Mutating a nanobody against ATG12

The target is the metazoan ubiquitin-like protein ATG12: MYFISVNVLLKAAGDAPILKKKKYTLERNKRIAYISTFLSKLIKLESGESIFLYVNQSFAPALDSEVGSVFDCFGSDGKLVLHYCKSQAWG

The starting binder is a nanobody, numbered sequentially along its chain: QVQLVESGGGPVEAGGSLRLSCAASGRISDDYEFAWFRQAPGKEREFLSVLYWPIGITSIADSVKGRFTMSRDPAKITVYLQMNGLKPEDTAVYYCAATLLSEGDLSEDEDEYDDWGQGTQVTVSS

All structures and outcomes described here are computational predictions, not measurements.

The first variant carries Ser59→Tyr in the binder's CDR2. The serine lies against the target's Lys21 and Tyr24 and hydrogen-bonds to the backbone of its Lys23. Predicted binding is on par with that of the running best, the starting design, so serine stays. Tyrosine touches the same lysine and tyrosine, but the bond to Lys23 disappears, as does one from binder Thr58 to the target backbone. The larger ring may simply offset those losses.

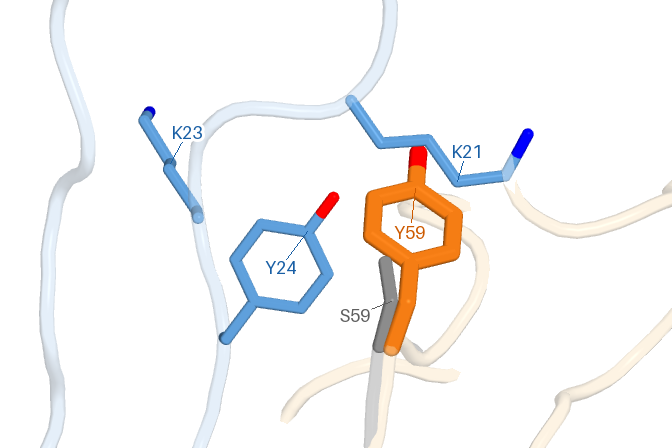
Ser59→Tyr near target Lys21, Lys23 and Tyr24, with the old side chain gray, the new one orange and target residues blue. These views use one predicted model apiece and draw its polar contacts as dashes; the discussion ignores those that don't recur across predictions.

Asp31→Gly/Thr58→Leu/Asp105→Gly alters every CDR. Asp31 forms a salt bridge with the target's Lys41, Thr58 hydrogen-bonds to target Thr25, and Asp105 lies along the target's Leu19–Lys21 loop, bonding to its backbone. If these mutations are introduced, binding is predicted to weaken. Leu58 keeps the backbone pairing and rests on Thr25, but Gly31 makes no lasting contact and Gly105 only grazes the target. Removing acidic groups from a lysine-rich interface is a plausible cost, although no mutation is isolated.

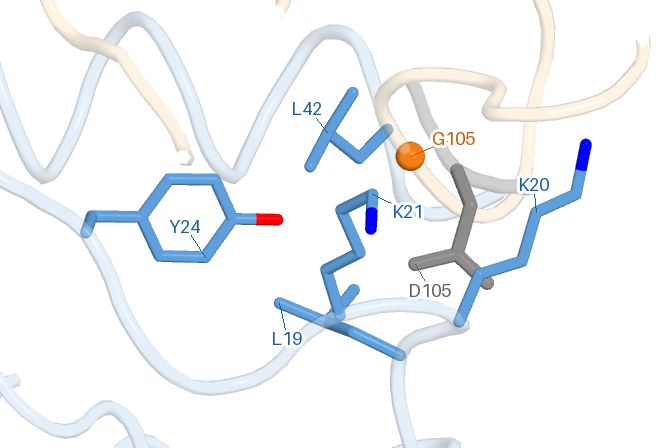
Asp105→Gly beside target Leu19, Lys20, Lys21, Tyr24 and Leu42.

Ser102→Glu/Asp105→Glu/Leu106→Trp lies entirely in CDR3. Ser102 brushes the target's Leu42, Asp105 holds the target loop, and Leu106 contacts target Lys21 and Phe38. The prediction makes this combination a loser for binding. The variant cannot be placed reliably on the target, so its contacts are unknown. Tryptophan could be too bulky at 106, but that is conjecture.

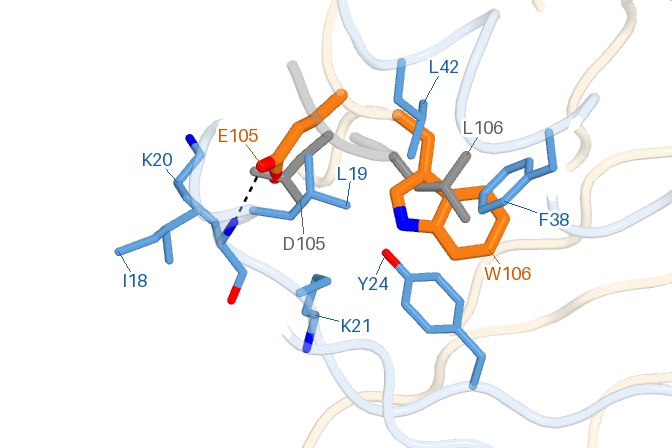
Asp105→Glu and Leu106→Trp with target Ile18, Leu19, Lys20, Lys21, Tyr24, Phe38 and Leu42.

In Tyr52→His/Thr58→Ala/Leu106→Thr, the outgoing CDR2 tyrosine rests on the target's Phe38 and hydrogen-bonds to its Lys41. Thr58 pairs with target Thr25, and Leu106 also touches Phe38. The variant is predicted to leave the binder far less able to bind, and no dependable arrangement of the complex emerges. Smaller, more polar residues at both 52 and 106 may cover the hydrophobic Phe38 poorly.

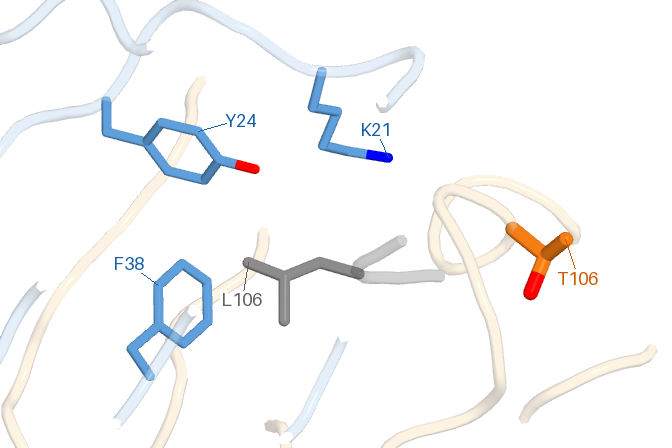
Leu106→Thr, laid onto the earlier design's pose, near target Lys21, Tyr24 and Phe38.

Next comes Thr58→Tyr alone. The threonine pairs backbone to backbone with Thr25, in a target strand, and makes a further hydrogen bond to that residue's backbone. One would expect this variant, from the modelling, to bind more tightly, and it becomes the running best. Tyrosine keeps the pairing, which needs no particular side chain, and lies against Thr25. The added surface apparently outweighs the loss of the threonine's extra bond, binder Tyr52's bond to target Lys41 and binder Leu106's packing against target Lys21.

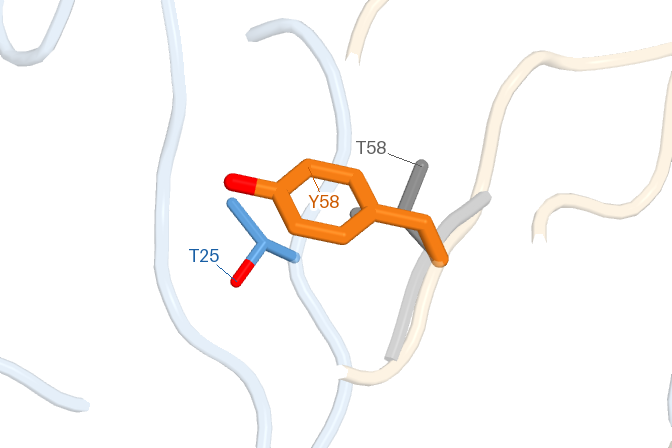
Thr58→Tyr next to target Thr25.

Leu101→Phe/Ser102→Lys/Glu103→Gly changes a stretch of CDR3. Here Leu101 touches the target's Leu42, Ser102 has no stable partner, and Glu103 lies against target Lys44. Predicted binding is better than that of the running best, and all three mutations are carried forward. Phe101 covers both Lys41 and Leu42 on the target helix, while Lys102 and Gly103 make only glancing contact. Binder Tyr52 regains its bond to target Lys41, Gly104 pairs with that lysine's backbone, and framework Ile60 gains a backbone hydrogen bond to target Lys21, though some other contacts lapse. A larger ring and a more flexible loop could both help, but this variant cannot separate them.

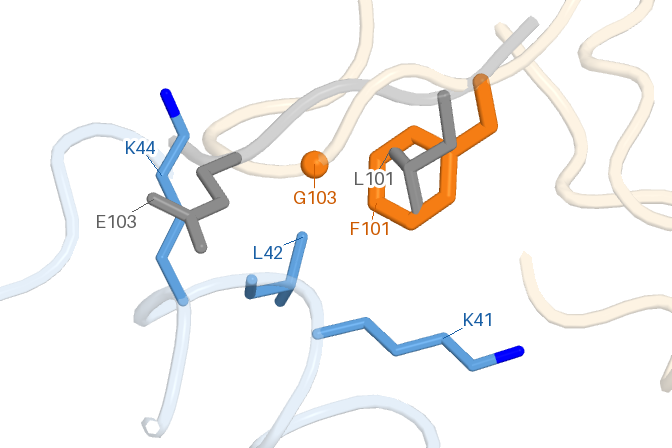
Leu101→Phe and Glu103→Gly with target Lys41, Leu42 and Lys44.

Asp31→Gln/Ile57→Trp/Ser59→Asp replaces the salt-bridge partner of target Lys41, a CDR2 isoleucine nestled among target Tyr24, Leu26 and Phe38, and the serine beside target Lys21 and Tyr24. With these mutations, binding is expected to weaken sharply. The modelled placement is too uncertain to give contacts. Glutamine cannot form a salt bridge and tryptophan may crowd the hydrophobic patch, so there is more than one possible cause.

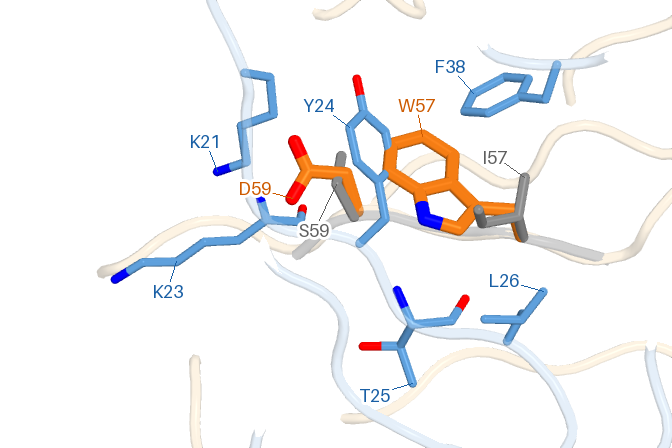
Ile57→Trp and Ser59→Asp, laid onto the earlier design's pose, near target Lys21, Lys23, Tyr24, Thr25, Leu26 and Phe38.

Ile57→Leu exchanges the residue that meets the target's Tyr24, Leu26 and Phe38 for its isomer. By prediction, it is a heavy loser for binding. Leucine reaches the same residues, so those contacts do not explain the drop. Elsewhere, binder Ile60 loses its bond to target Lys21, which forms a salt bridge with binder Glu108 instead. Isoleucine branches nearer the backbone, and that shape may fit between the target's strand and helix more exactly.

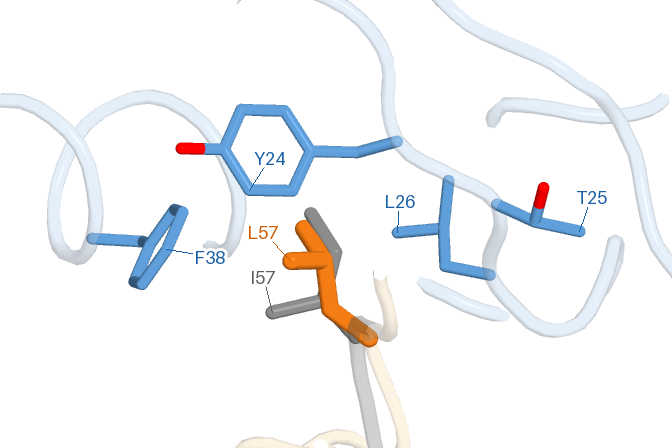
Ile57→Leu among target Tyr24, Thr25, Leu26 and Phe38.

Tyr32→Leu/Ile57→Leu/Gly103→Glu combines the same exchange with mutations of a CDR1 tyrosine that has no lasting target contact and a glycine that skims target Lys41 and Lys44. The modelled binder is left much less able to bind. Leu32 remains unengaged and Leu57 keeps its neighbours. Glu103 forms a salt bridge with Lys44, but the backbone bonds of binder Ile60 and Gly104 vanish. Leucine at 57 could account for the result alone, and the new charge pair does not rescue it.

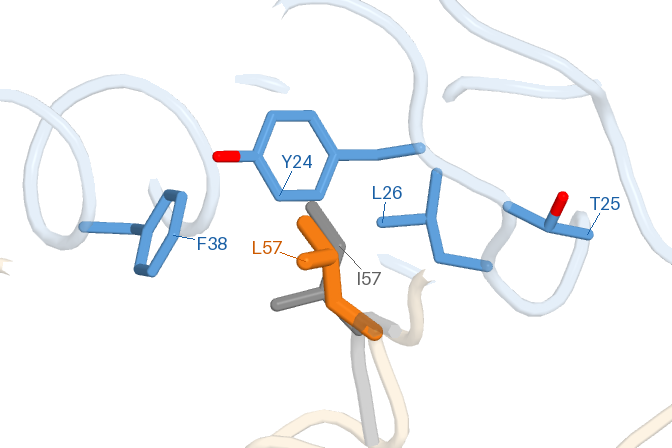
Ile57→Leu, within the triple variant, among target Tyr24, Thr25, Leu26 and Phe38.

Tyr52→Phe/Ile57→Glu/Asp105→Asn removes the hydroxyl that bonds to target Lys41, the isoleucine on the hydrophobic patch, and the charge of an aspartate now touching only target Lys20. One would expect far weaker binding than that of the running best. The computation finds no trustworthy binding geometry. Burying a carboxylate among nonpolar side chains is generally costly, making Glu57 a reasonable but unproven suspect.

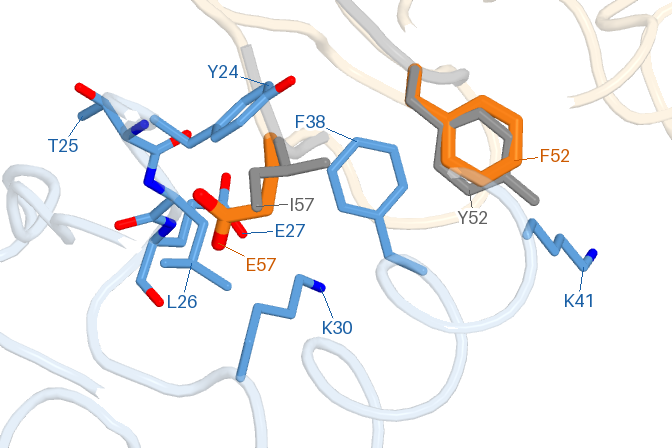
Ile57→Glu and Tyr52→Phe, laid onto the earlier design's pose, near target Tyr24, Thr25, Leu26, Glu27, Lys30, Phe38 and Lys41.

Gly104→Phe adds a side chain where CDR3 pairs with the backbone of the target's Lys41. Computed binding is far worse than that of the running best. Phenylalanine lies against target Lys44, the backbone pairing shifts to target Leu42, and binder Ile60 again releases target Lys21. Glycine allows backbone angles that other residues resist, which may be what seats this loop on the helix.

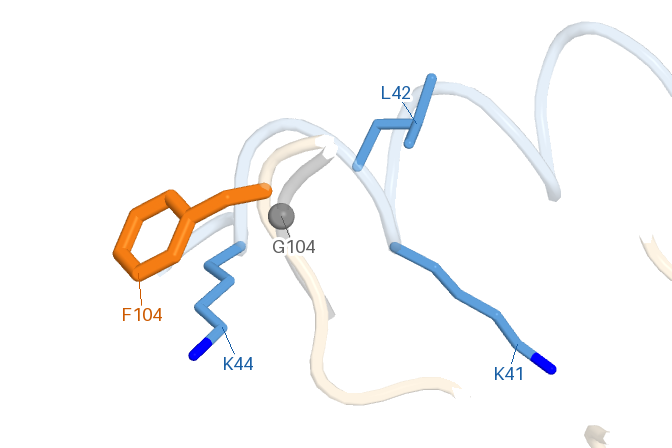
Gly104→Phe beside target Lys41, Leu42 and Lys44.

Tyr32→Asn/Tyr58→Thr/Asp105→Phe changes the unengaged CDR1 tyrosine, the tyrosine resting on target Thr25, and the aspartate against target Lys20. If these mutations are introduced, predicted binding falls steeply. The binder's position is unresolved. Restoring threonine presumably surrenders the earlier gain at 58, and phenylalanine offers the target's lysines no complementary charge, but the share of each is unknown.

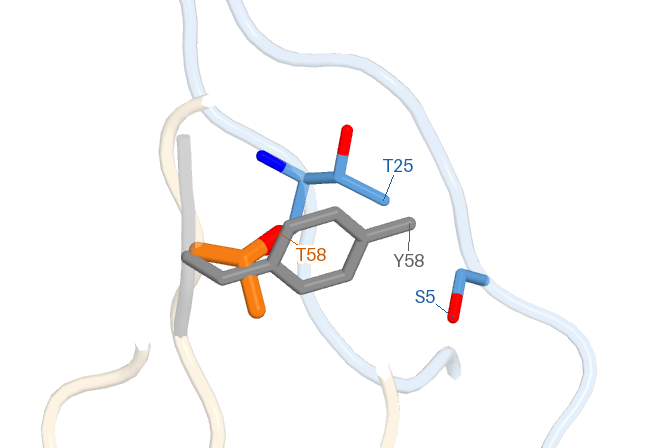
Tyr58→Thr with target Ser5 and Thr25.

Asp105→Glu, previously part of a triple variant, now appears alone. The aspartate's only contact is with the target's Lys20. The prediction makes this mutation a winner for binding, and it joins the running best. Glutamate lies along target Leu19 and Lys20 and hydrogen-bonds to the backbone of Lys20 and Lys21, while binder Leu106 gains contact with target Leu42. The extra methylene probably restores the reach to a loop that aspartate held in the starting design. A useful mutation can thus be hidden in an unfavorable combination.

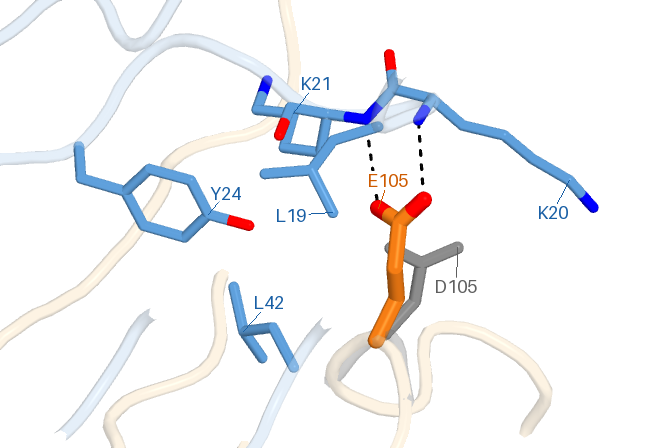
Asp105→Glu beside target Leu19, Lys20, Lys21, Tyr24 and Leu42.

Glu105→Phe puts an aromatic ring in place of the carboxylate holding that target loop. The variant is predicted to leave the binder far less able to bind. Phenylalanine still touches target Lys20, but the hydrogen bonds and the contact with target Leu19 are gone, and binder Leu106 parts from target Leu42. The position seems to need a well-placed hydrogen-bond acceptor, for which bulk is no substitute.

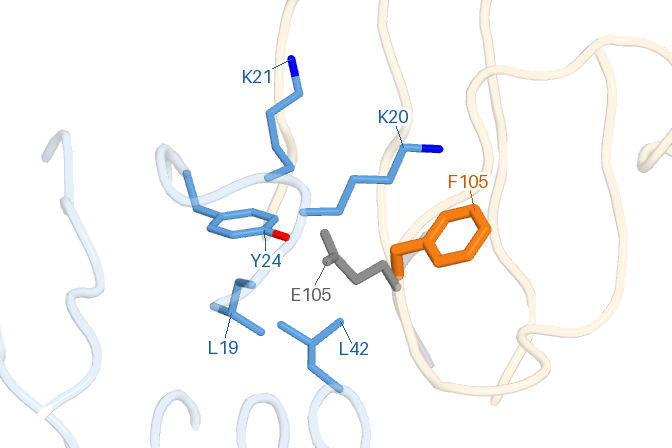
Glu105→Phe beside target Leu19, Lys20, Lys21, Tyr24 and Leu42.

Ile57→Ser/Gly103→Trp/Leu106→Trp alters the isoleucine on the hydrophobic patch, the glycine near target Lys41 and Lys44, and the leucine against target Phe38 and Leu42. One would expect this variant to bind much more weakly. No reliable model of the complex results. Serine may leave the patch underfilled, and the tryptophans may crowd CDR3 away from the target helix.

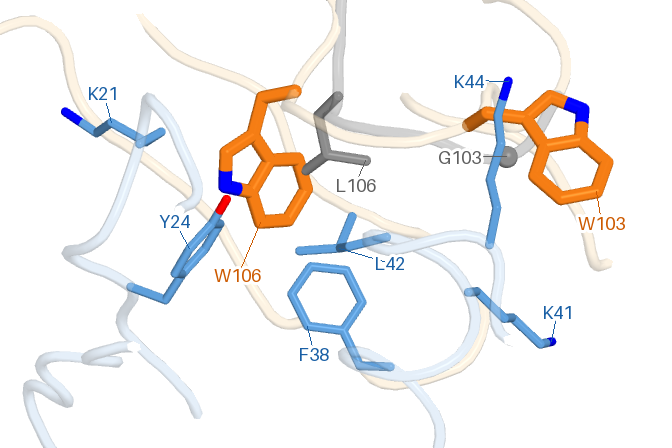
Gly103→Trp and Leu106→Trp, laid onto the earlier design's pose, near target Lys21, Tyr24, Phe38, Lys41, Leu42 and Lys44.

Tyr52→His, taken alone, replaces the ring that contacts the target's Phe38 and hydrogen-bonds to its Lys41. Predicted binding is worse than that of the running best. Histidine keeps the contact with Phe38, which binder Ile55 now also touches, but it makes no bond to Lys41, and binder Leu106 loses target Leu42. The shorter side chain probably cannot span both of tyrosine's partners.

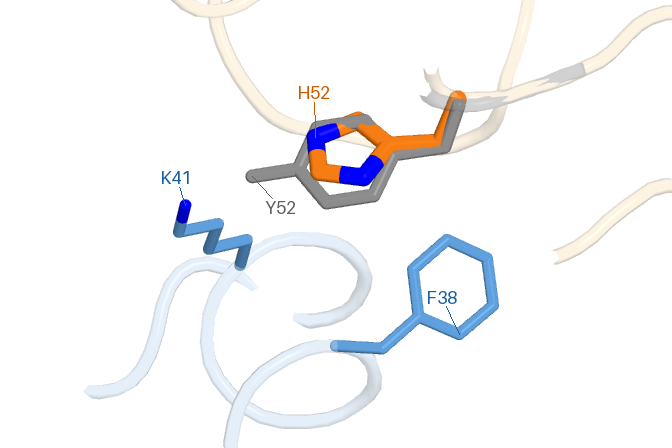
Tyr52→His with target Phe38 and Lys41.

Tyr52→Ile puts an aliphatic residue at the same site beside target Phe38 and Lys41. With this mutation, binding is predicted to weaken greatly. Isoleucine also retains Phe38 and loses the bond to Lys41, so the contacts alone do not explain why it fares worse than histidine. A flat aromatic ring may matter here in addition to the hydroxyl.

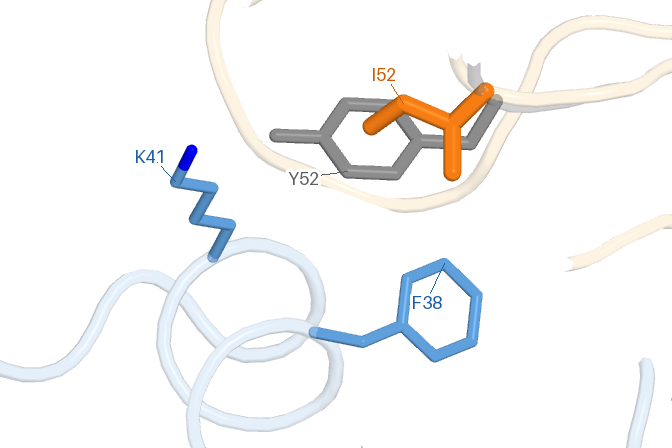
Tyr52→Ile with target Phe38 and Lys41.

Tyr52→Leu/Ile55→Phe/Ile57→Phe reshapes CDR2, where Tyr52 meets target Phe38 and Lys41, Ile55 rests on target Tyr34, and Ile57 meets target Tyr24, Leu26 and Phe38. The modelling makes it a heavy loser for binding. Leu52 touches the same partners without a hydrogen bond. Phe55 spreads along the target helix from Tyr34 to Lys41, and Phe57 leaves Tyr24 while picking up Tyr34 and Ile35. Binder Ile60 loses target Lys21, and Gly104's pairing slips to target Leu42. The larger rings may shift the whole binder, showing that broader contact need not mean better fit.

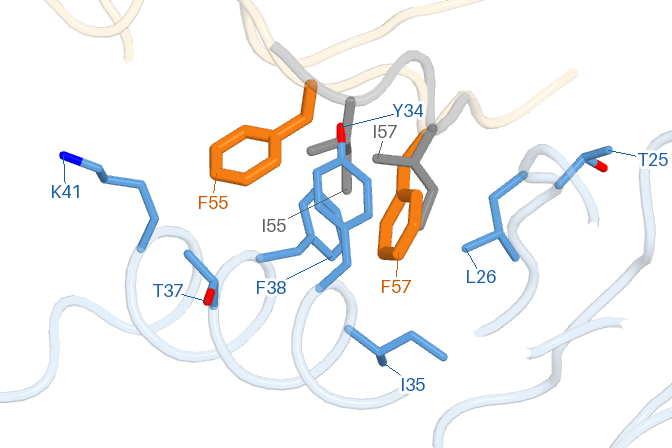
Ile57→Phe and Ile55→Phe among target Thr25, Leu26, Tyr34, Ile35, Thr37, Phe38 and Lys41.

Phe101→Leu restores the original residue where CDR3 covers the target's Lys41 and Leu42. The reversion is predicted to leave the binder less able to bind. Leucine touches both residues, but binder Tyr52 loses its bond to Lys41 and Gly104's pairing moves to Leu42. This isolates a contribution from Phe101, whose ring may help position Lys41 for its other partners.

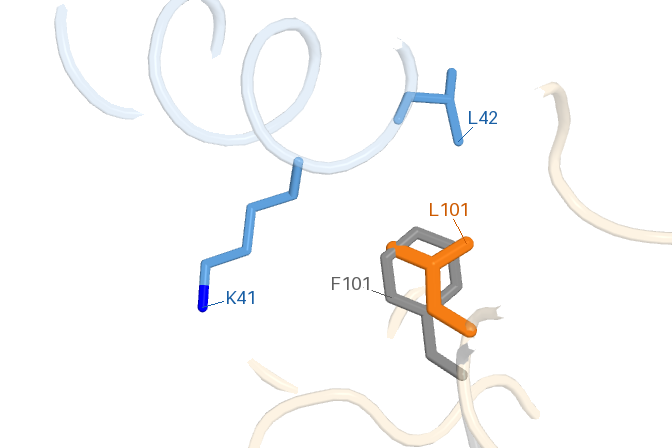
Phe101→Leu against target Lys41 and Leu42.

The best design overall carries Thr58→Tyr/Leu101→Phe/Ser102→Lys/Glu103→Gly/Asp105→Glu. It is predicted to bind far better than the starting nanobody, and its interface is modelled with confidence.

Its sequence is: QVQLVESGGGPVEAGGSLRLSCAASGRISDDYEFAWFRQAPGKEREFLSVLYWPIGIYSIADSVKGRFTMSRDPAKITVYLQMNGLKPEDTAVYYCAATLFKGGELSEDEDEYDDWGQGTQVTVSS

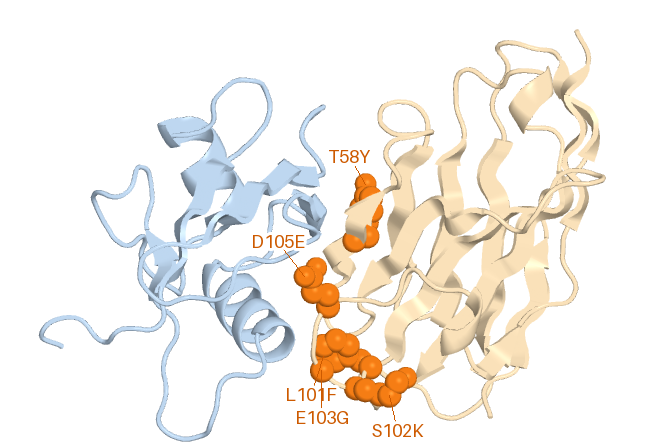
The final complex, with the target pale blue, the binder pale orange and side chains that differ from the start shown as orange spheres.

The predictions favor a binder that fits closely around ATG12's Phe38. Binder position 57 does best as isoleucine, lodged among that residue and target Tyr24 and Leu26. Position 52 favors tyrosine, which combines an aromatic face for Phe38 with a hydroxyl for target Lys41. Phenylalanine at 101 and glycine at 104 suit the target helix at Lys41 and Leu42. Binder Asp31, Ile55 and Leu106 complete the contacts with this helix, although none was mutated alone.

On the target's strand, the predictions favor backbone pairing with Thr25 and a tyrosine at binder position 58 to cover it, while position 59 accepts serine or tyrosine. The target's Leu19–Lys21 loop favors glutamate at 105, long enough to hydrogen-bond to its backbone. The mutations to avoid are those that reshape 57, even conservatively, remove the tyrosine at 52, or put a bulky ring at 104 or 105. Salt bridges gained with the target's lysines do not compensate when this close packing and the backbone hydrogen bonds are disturbed.